Side-chain substitutions in a nanobody directed at an Acidisoma monooxygenase

The site considered here, on an antibiotic biosynthesis monooxygenase from Acidisoma, poses a problem of mixed chemistry. Its helices and strands place aliphatic side chains among amides and charges of both signs, so a binder must bury hydrocarbon while accommodating polar neighbours. All structures and outcomes below are computed, and none rests on a binding measurement.

Target sequence: MIHVVAILTAKIGHRAALLAALNAVIDDVRAEPGCIEYQPVIDLAHSSVKFGADTLVVIEKWQDQAALDAHNQGDALKTFLEAAKHVLAQADVHLMQAPG

Starting nanobody: EVQLVESGGGVVQPGGSLRLSCAASGFDFDLYDLYWYRQAAGIERELIASISMTDRTKYVDSVKGRFTISRDNSENTMYLQMNSLRAEDTGLYYCAAKTITNSPDRPFYWGQGTLVTVSS

Here is the predicted structure of the unmutated complex.
């Protein structure tokens, strides 16, 4: 089980376009072999701002490294990146595991 | 079918300059983060510079201010301009590529390397 926190920061004012690009492929990503969870999230309304108005975080779980590798080379991700490349300012991807 | 081919290595005196190229084929180059690694004799391969698909650059402290990474998506080519070269820059230089959603520690594709020798 590999956990992923993908912190995607859009160019100022472009988070909605970034989310639209992700939503266009999200059902395809969730159908990929070994995809356990794939959920975009943003800061909770009325709480302290943690990531900001232009940031989209994706919470992911993948069965194993082979499933994640296949996702990272898959058509759904390529379609997302083509749509997102003009509105994406930064991506920070963290691979994580259960502590024990 | 995926290829990364480095060129531009050679022998140069301390203080000199070299420009390395990494020509890519077989994948959607503009959607990938790109990396330069180097390997000195008896040492593990180390990351020295990166350039993301959004053109953000990072350098290790030992090359910062002396090396410049760049990319030309129309030519599917990445470059490393190396100035003020020192003896400790001697090594085999590799280019590497991965998508932005993969681990930074695990490039999908590697070149074969090009040798840089800095000696008087």
């Amino acid at each position: 089980m590999i956990h992923v926190v993908a912190i995607l920061t859009a160019k100022i004012g472009h988070r909605a376009a970034l989310l639209a690009a992700l939503n266009a492929v999200i059902d395809d990503v969730r159908a990929e072999p070994g995809c356990i969870e794939y959920q975009p999230v943003i800061d909770l309304a009325h709480s302290s701002v943690k990531f900001g108005a232009d940031t989209l975080v994706v919470i992911e779980k993948w069965q194993d490294q082979a499933a994640l590798d296949a996702h990272n080379q898959g058509d759904a991700l390529k379609t997302f990146l083509e749509a997102a490349k003009h509105v994406l300012a930064q991506a920070d991807v963290h691979l994580m595991q259960a502590p024990g | 079918e995926v290829q990364l081919v480095e060129s531009g290595g050679g022998v140069v005196q301390p203080g000199g300059s070299l420009r390395l190229s990494c020509a890519a084929s077989g994948f959607d180059f503009d959607l990938y983060d790109l990396y330069w690694y180097r390997q000195a004799a008896g040492i593990e391969r180390e990351l020295i510079a990166s350039i993301s698909m959004t053109d953000r650059t990072k350098y290790v402290d030992s090359v910062k201010g002396r090396f410049t990474i760049s990319r030309d998506n129309s030519e599917n080519t990445m470059y490393l301009q190396m100035n003020s070269l020192r003896a400790e820059d001697t090594g085999l230089y590799y280019c590497a590529a991965k998508t932005i959603t993969n681990s930074p520690d695990r490039p999908f594709y590697w070149g074969q390397g090009t040798l840089v020798t800095v000696s008087s």

Numbering runs sequentially along each chain, and residues belong to the binder unless marked as the target's. Each candidate derives from the parent, the best design so far.

1. F to S at position 108, in CDR3, is predicted to be neutral. Packing against target N72 and Q73 gives way to a hydrogen bond with the latter, suggesting that the ring is dispensable. The parent stands.

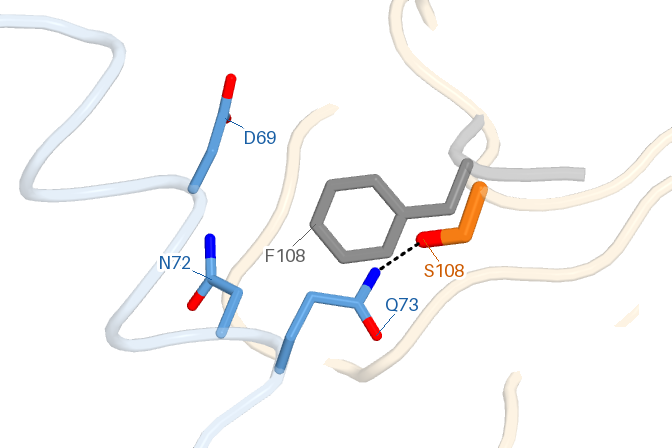
F to S at position 108, with the old side chain gray, the new orange, and target D69, N72 and Q73 blue. In every panel, a dashed line is a polar contact in that particular model; only those that persist from model to model count as bonds in the text.

2. With I to L at position 100, the binder likely ranks below the parent. I100, in CDR3, rests against target L81 and A91, whereas the variant cannot be placed reliably. Since both side chains are hydrophobic, branching may matter.

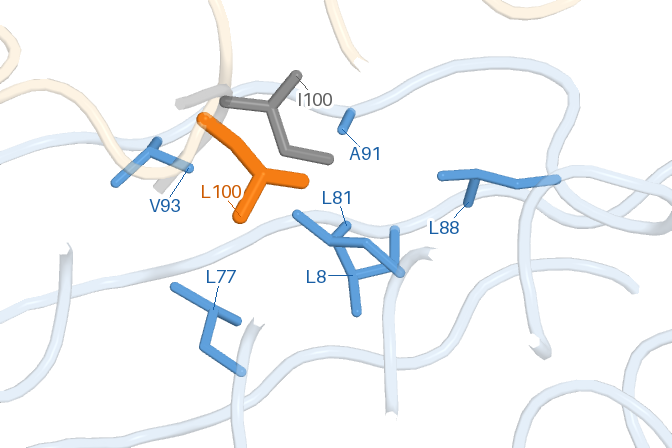
I to L at position 100, with target L8, L77, L81, L88, A91 and V93.

3. N to A at position 102 produces no change in predicted binding. This CDR3 asparagine only grazes target V93, and alanine merely brushes target N72 and V93, so little seems at stake. N102 is retained.

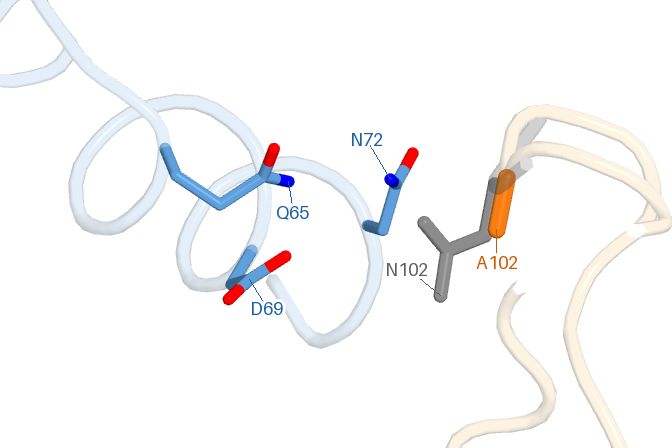
N to A at position 102, with target Q65, D69 and N72.

4. The substitution is F to P at position 108, and the computed outcome is a decline. Packing against target N72 and Q73 disappears, as does the hydrogen bond from T99 to the target's N72 backbone. Because serine is tolerated, proline's backbone constraint is a plausible cause.

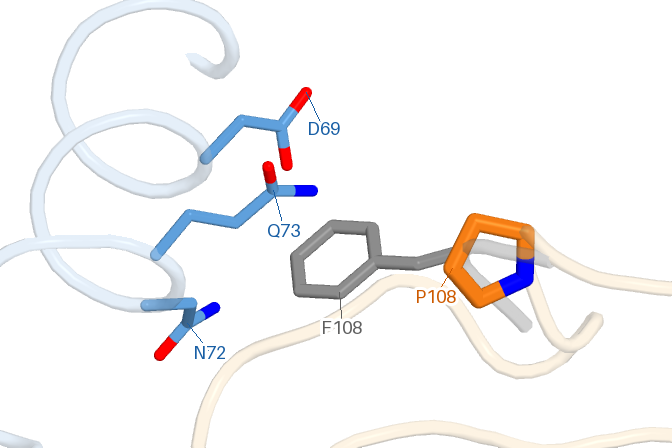
F to P at position 108, with target D69, N72 and Q73.

5. The variant with D to Q at position 30 is predicted to perform far worse than the parent. D30, in CDR1, forms a salt bridge with target K85 despite lying near the like-charged target E82. Neutral glutamine leaves the binding mode uncertain, suggesting that the bridge outweighs the repulsion.

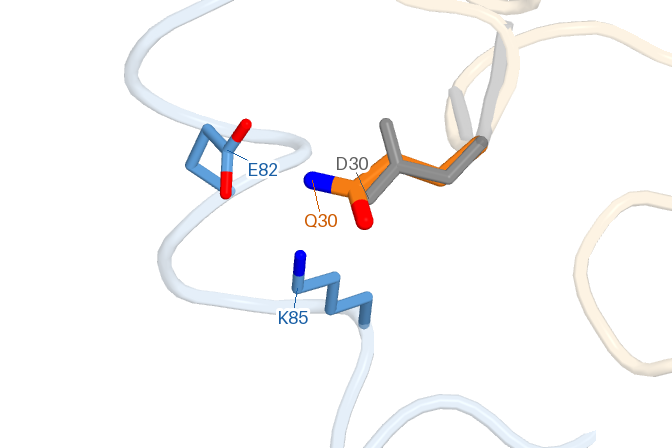
D to Q at position 30, overlaid on the parent's pose, with target E82 and K85.

6. K to G at position 98 probably tightens modelled binding. Neither residue at this CDR3 position holds a lasting target contact, and S103 loses its packing against target L95, so the contacts do not explain the gain. This candidate becomes the parent.

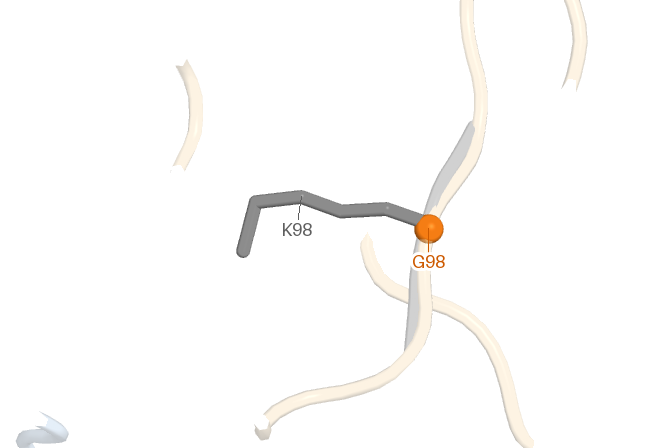
K to G at position 98, with no target residue near enough to draw.

7. Together, D to P at position 28, M to D at position 53 and R to K at position 56 are a large predicted setback. In the parent, D28 pairs with target K78, M53 lies against target L81 and K85, and R56 hydrogen-bonds to target Q90. No dependable pose emerges for the variant. A carboxylate beside leucine could be costly, but no substitution can be singled out.

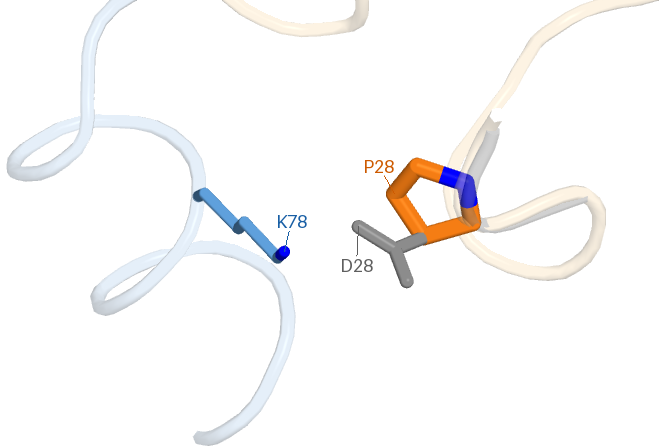
D to P at position 28, overlaid on the parent's pose, with target K78.

8. With N to S at position 102, S to G at position 103 and F to Q at position 108, the binder likely ranks above the parent. S102 settles against target N72, which asparagine only skims, while G103 gives up a marginal contact with target L95. Q108 keeps the packing against target Q73 but not target N72. Their separate contributions are unresolved, and all three are carried forward.

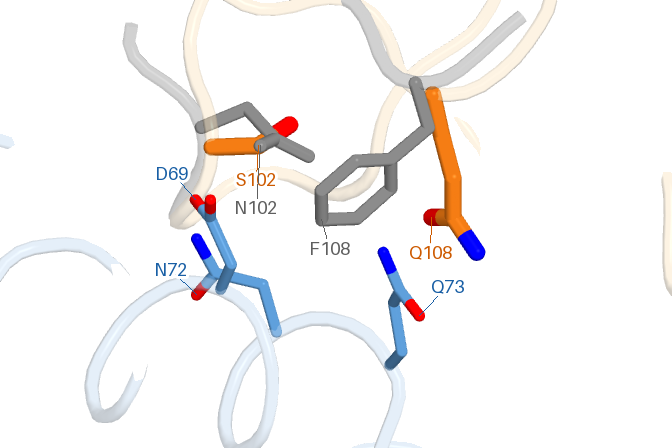
F to Q at position 108 and N to S at position 102, with target D69, N72 and Q73.

9. M to F at position 53 produces much weaker predicted binding. This CDR2 side chain still meets target L81 and K85 and now reaches target L88, but T99 loses its hydrogen bond to target N72 and its packing against target L81. The rigid ring may shift the binder where flexible methionine adapts.

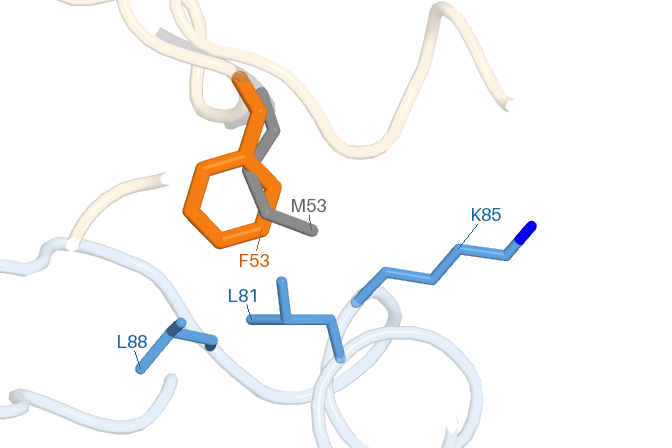
M to F at position 53, with target L81, K85 and L88.

10. The substitution is D to R at position 30, and the computed outcome is a steep decline. Arginine pairs with target E82 but brings positive charge beside target K85, aspartate's partner. D28 also approaches the like-charged target E82, and M53 leaves target L81. Taken with glutamine, this suggests a need for negative charge here.

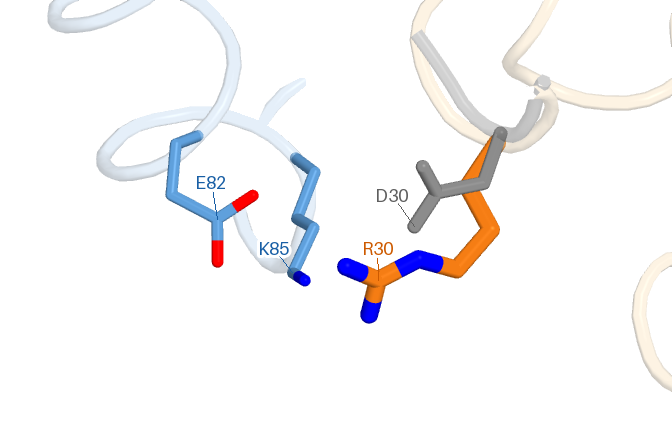
D to R at position 30, with target E82 and K85.

11. The variant with R to I at position 106 is predicted to fare far worse than the parent. R106, in CDR3, lies along target Q65 and forms a salt bridge with target D69. Isoleucine scarcely reaches the former, and T99 loses its bond to target N72. Both length and charge probably matter.

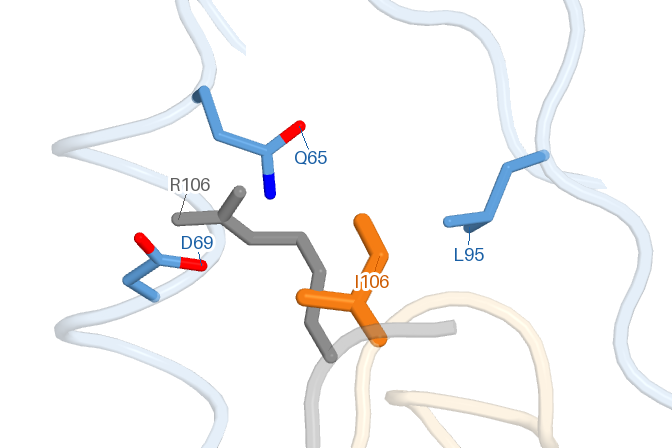
R to I at position 106, with target Q65, D69 and L95.

12. Y to D at position 32, R to Q at position 106 and Q to S at position 108 are expected to leave binding much looser. D32 loses tyrosine's glancing contact with target K78, and S108 retains only a faint one with target Q73. Q106 hydrogen-bonds to target Q65 but forfeits the bridge to target D69, a plausible cause given the previous candidate.

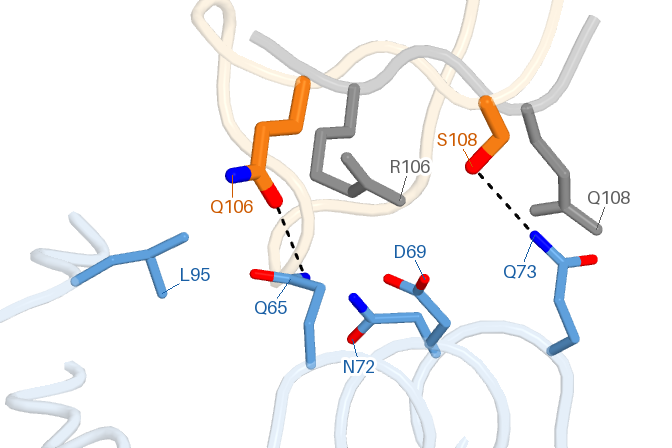
R to Q at position 106 and Q to S at position 108, with target Q65, D69, N72, Q73 and L95.

13. Together, T to W at position 54, T to H at position 101 and Q to L at position 108 are a predicted setback. W54 spreads across target residues 88 to 91 but lacks threonine's hydrogen bond to the target's A89 backbone. H101 keeps contact with target N72 and L77 and adds a hydrogen bond to target E60, while position 108 shifts from target Q73 to target N72. M53 leaves target L81, and T99 loses its bond to target N72. The losses apparently outweigh the gains.

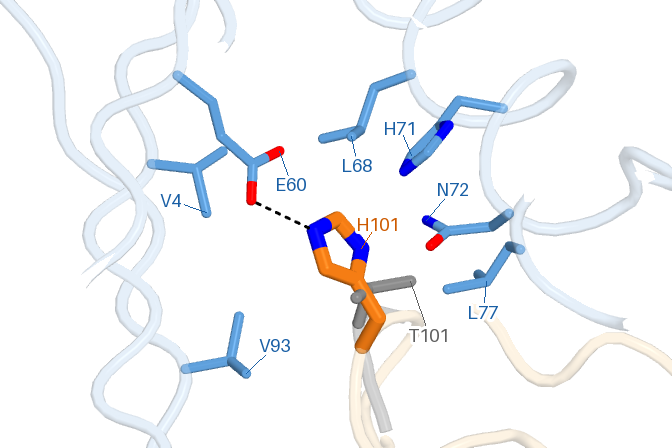
T to H at position 101, with target residues including E60, N72 and L77.

14. With T to N at position 54, the binder likely ranks far below the parent. This CDR2 residue's hydrogen bond moves along the target backbone from A89 to L88, and its packing against target L88 lapses. M53 again leaves target L81 and T99 loses its bond to target N72, suggesting that threonine helps seat the wider interface.

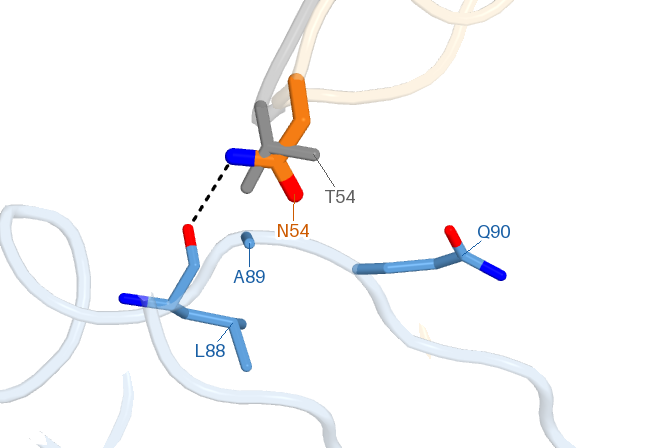
T to N at position 54, with target L88, A89 and Q90.

15. R to K at position 56 produces essentially unaltered predicted binding. Lysine still lies against target Q90 without arginine's hydrogen bond, which therefore seems to contribute little. R56 stays.

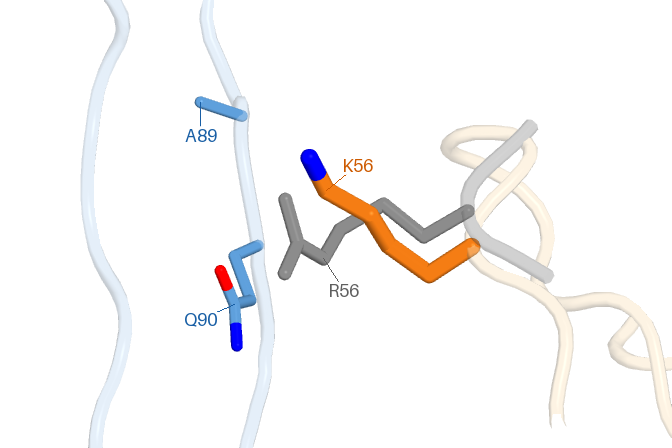
R to K at position 56, with target A89 and Q90.

16. The substitution is T to V at position 99, and the computed outcome is an improvement. Replacing hydroxyl with methyl trades the hydrogen bond to the target's N72 backbone for packing, while preserving contact with target L77 and L81. I100 gains target V93, although T101, S102 and Q108 lose some packing. Valine probably suits the two leucines better, and the hydrogen bond's loss in earlier candidates may be a symptom of displacement. V99 joins the parent.

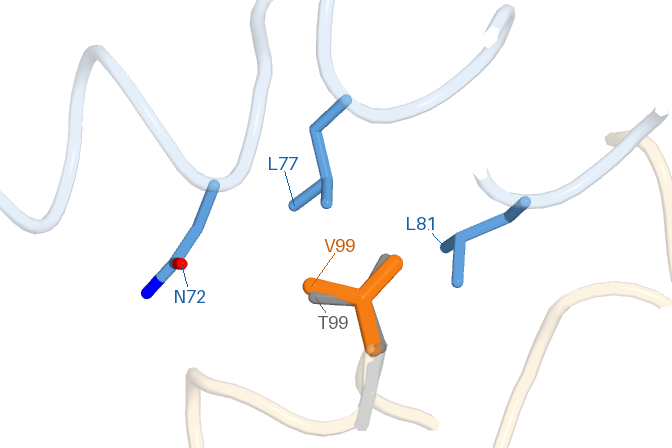
T to V at position 99, with target N72, L77 and L81.

17. The variant with L to H at position 31 is predicted to perform on par with the parent. In CDR1, histidine keeps leucine's contact with target L81, adds target K78 and E82, and hydrogen-bonds to the latter. Meanwhile I100 loses target L81, which may offset these gains. L31 is kept.

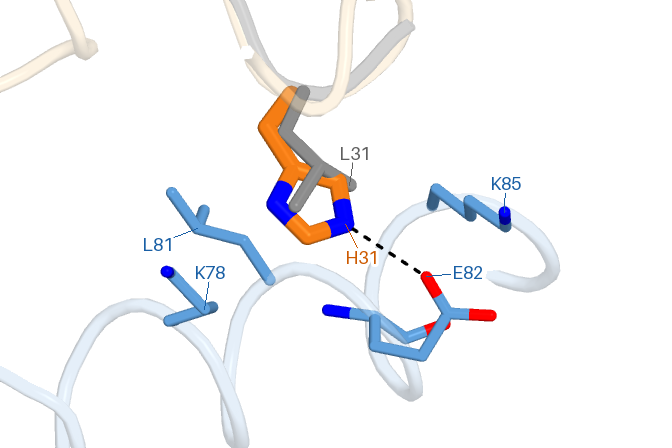
L to H at position 31, with target K78, L81, E82 and K85.

18. V to T at position 99, S to N at position 102 and Q to F at position 108 are expected to leave binding much weaker. All restore starting residues. T99 regains its bond to the target's N72 backbone but loses target L77, and I100 loses target V93. N102 presses against target N72, while F108 replaces glutamine's hydrogen bond with packing against target N72 and Q73. Losing valine probably explains part of the decline.

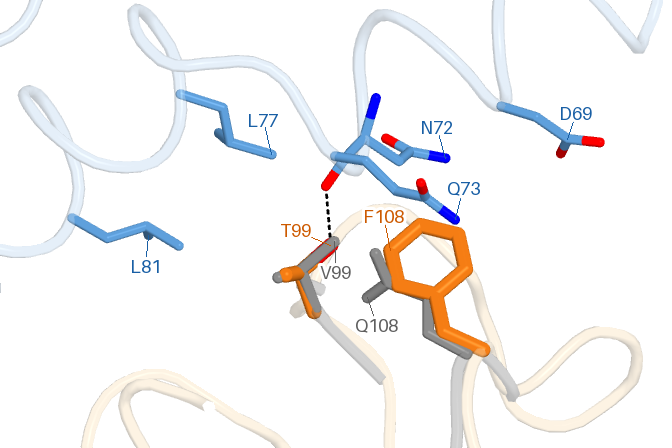
V to T at position 99 and Q to F at position 108, with target D69, N72, Q73, L77 and L81.

The best design is candidate 16, which carries G98, V99, S102, G103 and Q108. It is predicted to bind far better than the starting nanobody, with a well-defined modelled interface.

Final sequence: EVQLVESGGGVVQPGGSLRLSCAASGFDFDLYDLYWYRQAAGIERELIASISMTDRTKYVDSVKGRFTISRDNSENTMYLQMNSLRAEDTGLYYCAAGVITSGPDRPQYWGQGTLVTVSS

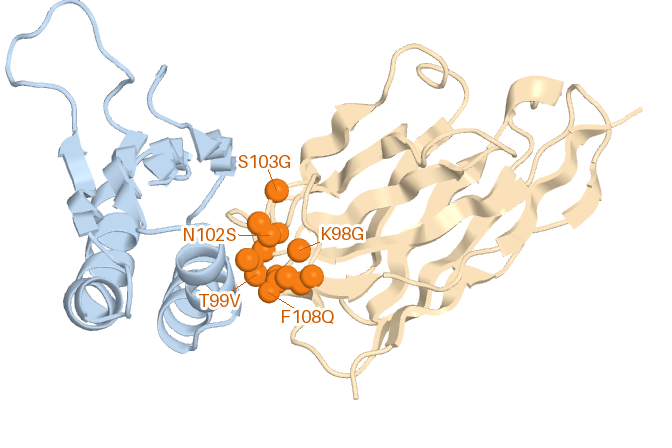
The final complex, with the target pale blue, the binder pale orange and substituted side chains as orange spheres.

The predictions favor an aliphatic centre flanked by salt bridges. V99 and I100, both beta-branched, together cover target L77, L81, A91 and V93, with flexible M53 also against target L81. On the flanks, they favor acidic D30 for target K85 and long, basic R106 for target D69. T54 supplies a small hydroxyl side chain for the target's A89 backbone, while T101 and Q108 hydrogen-bond to target N72. Glycine is preferred to lysine at position 98, and positions 31, 56, 102 and 108 tolerate some variation. The predictions disfavor removing either salt bridge, replacing T54, or introducing F53, L100 or P108, even where a substitution adds contacts.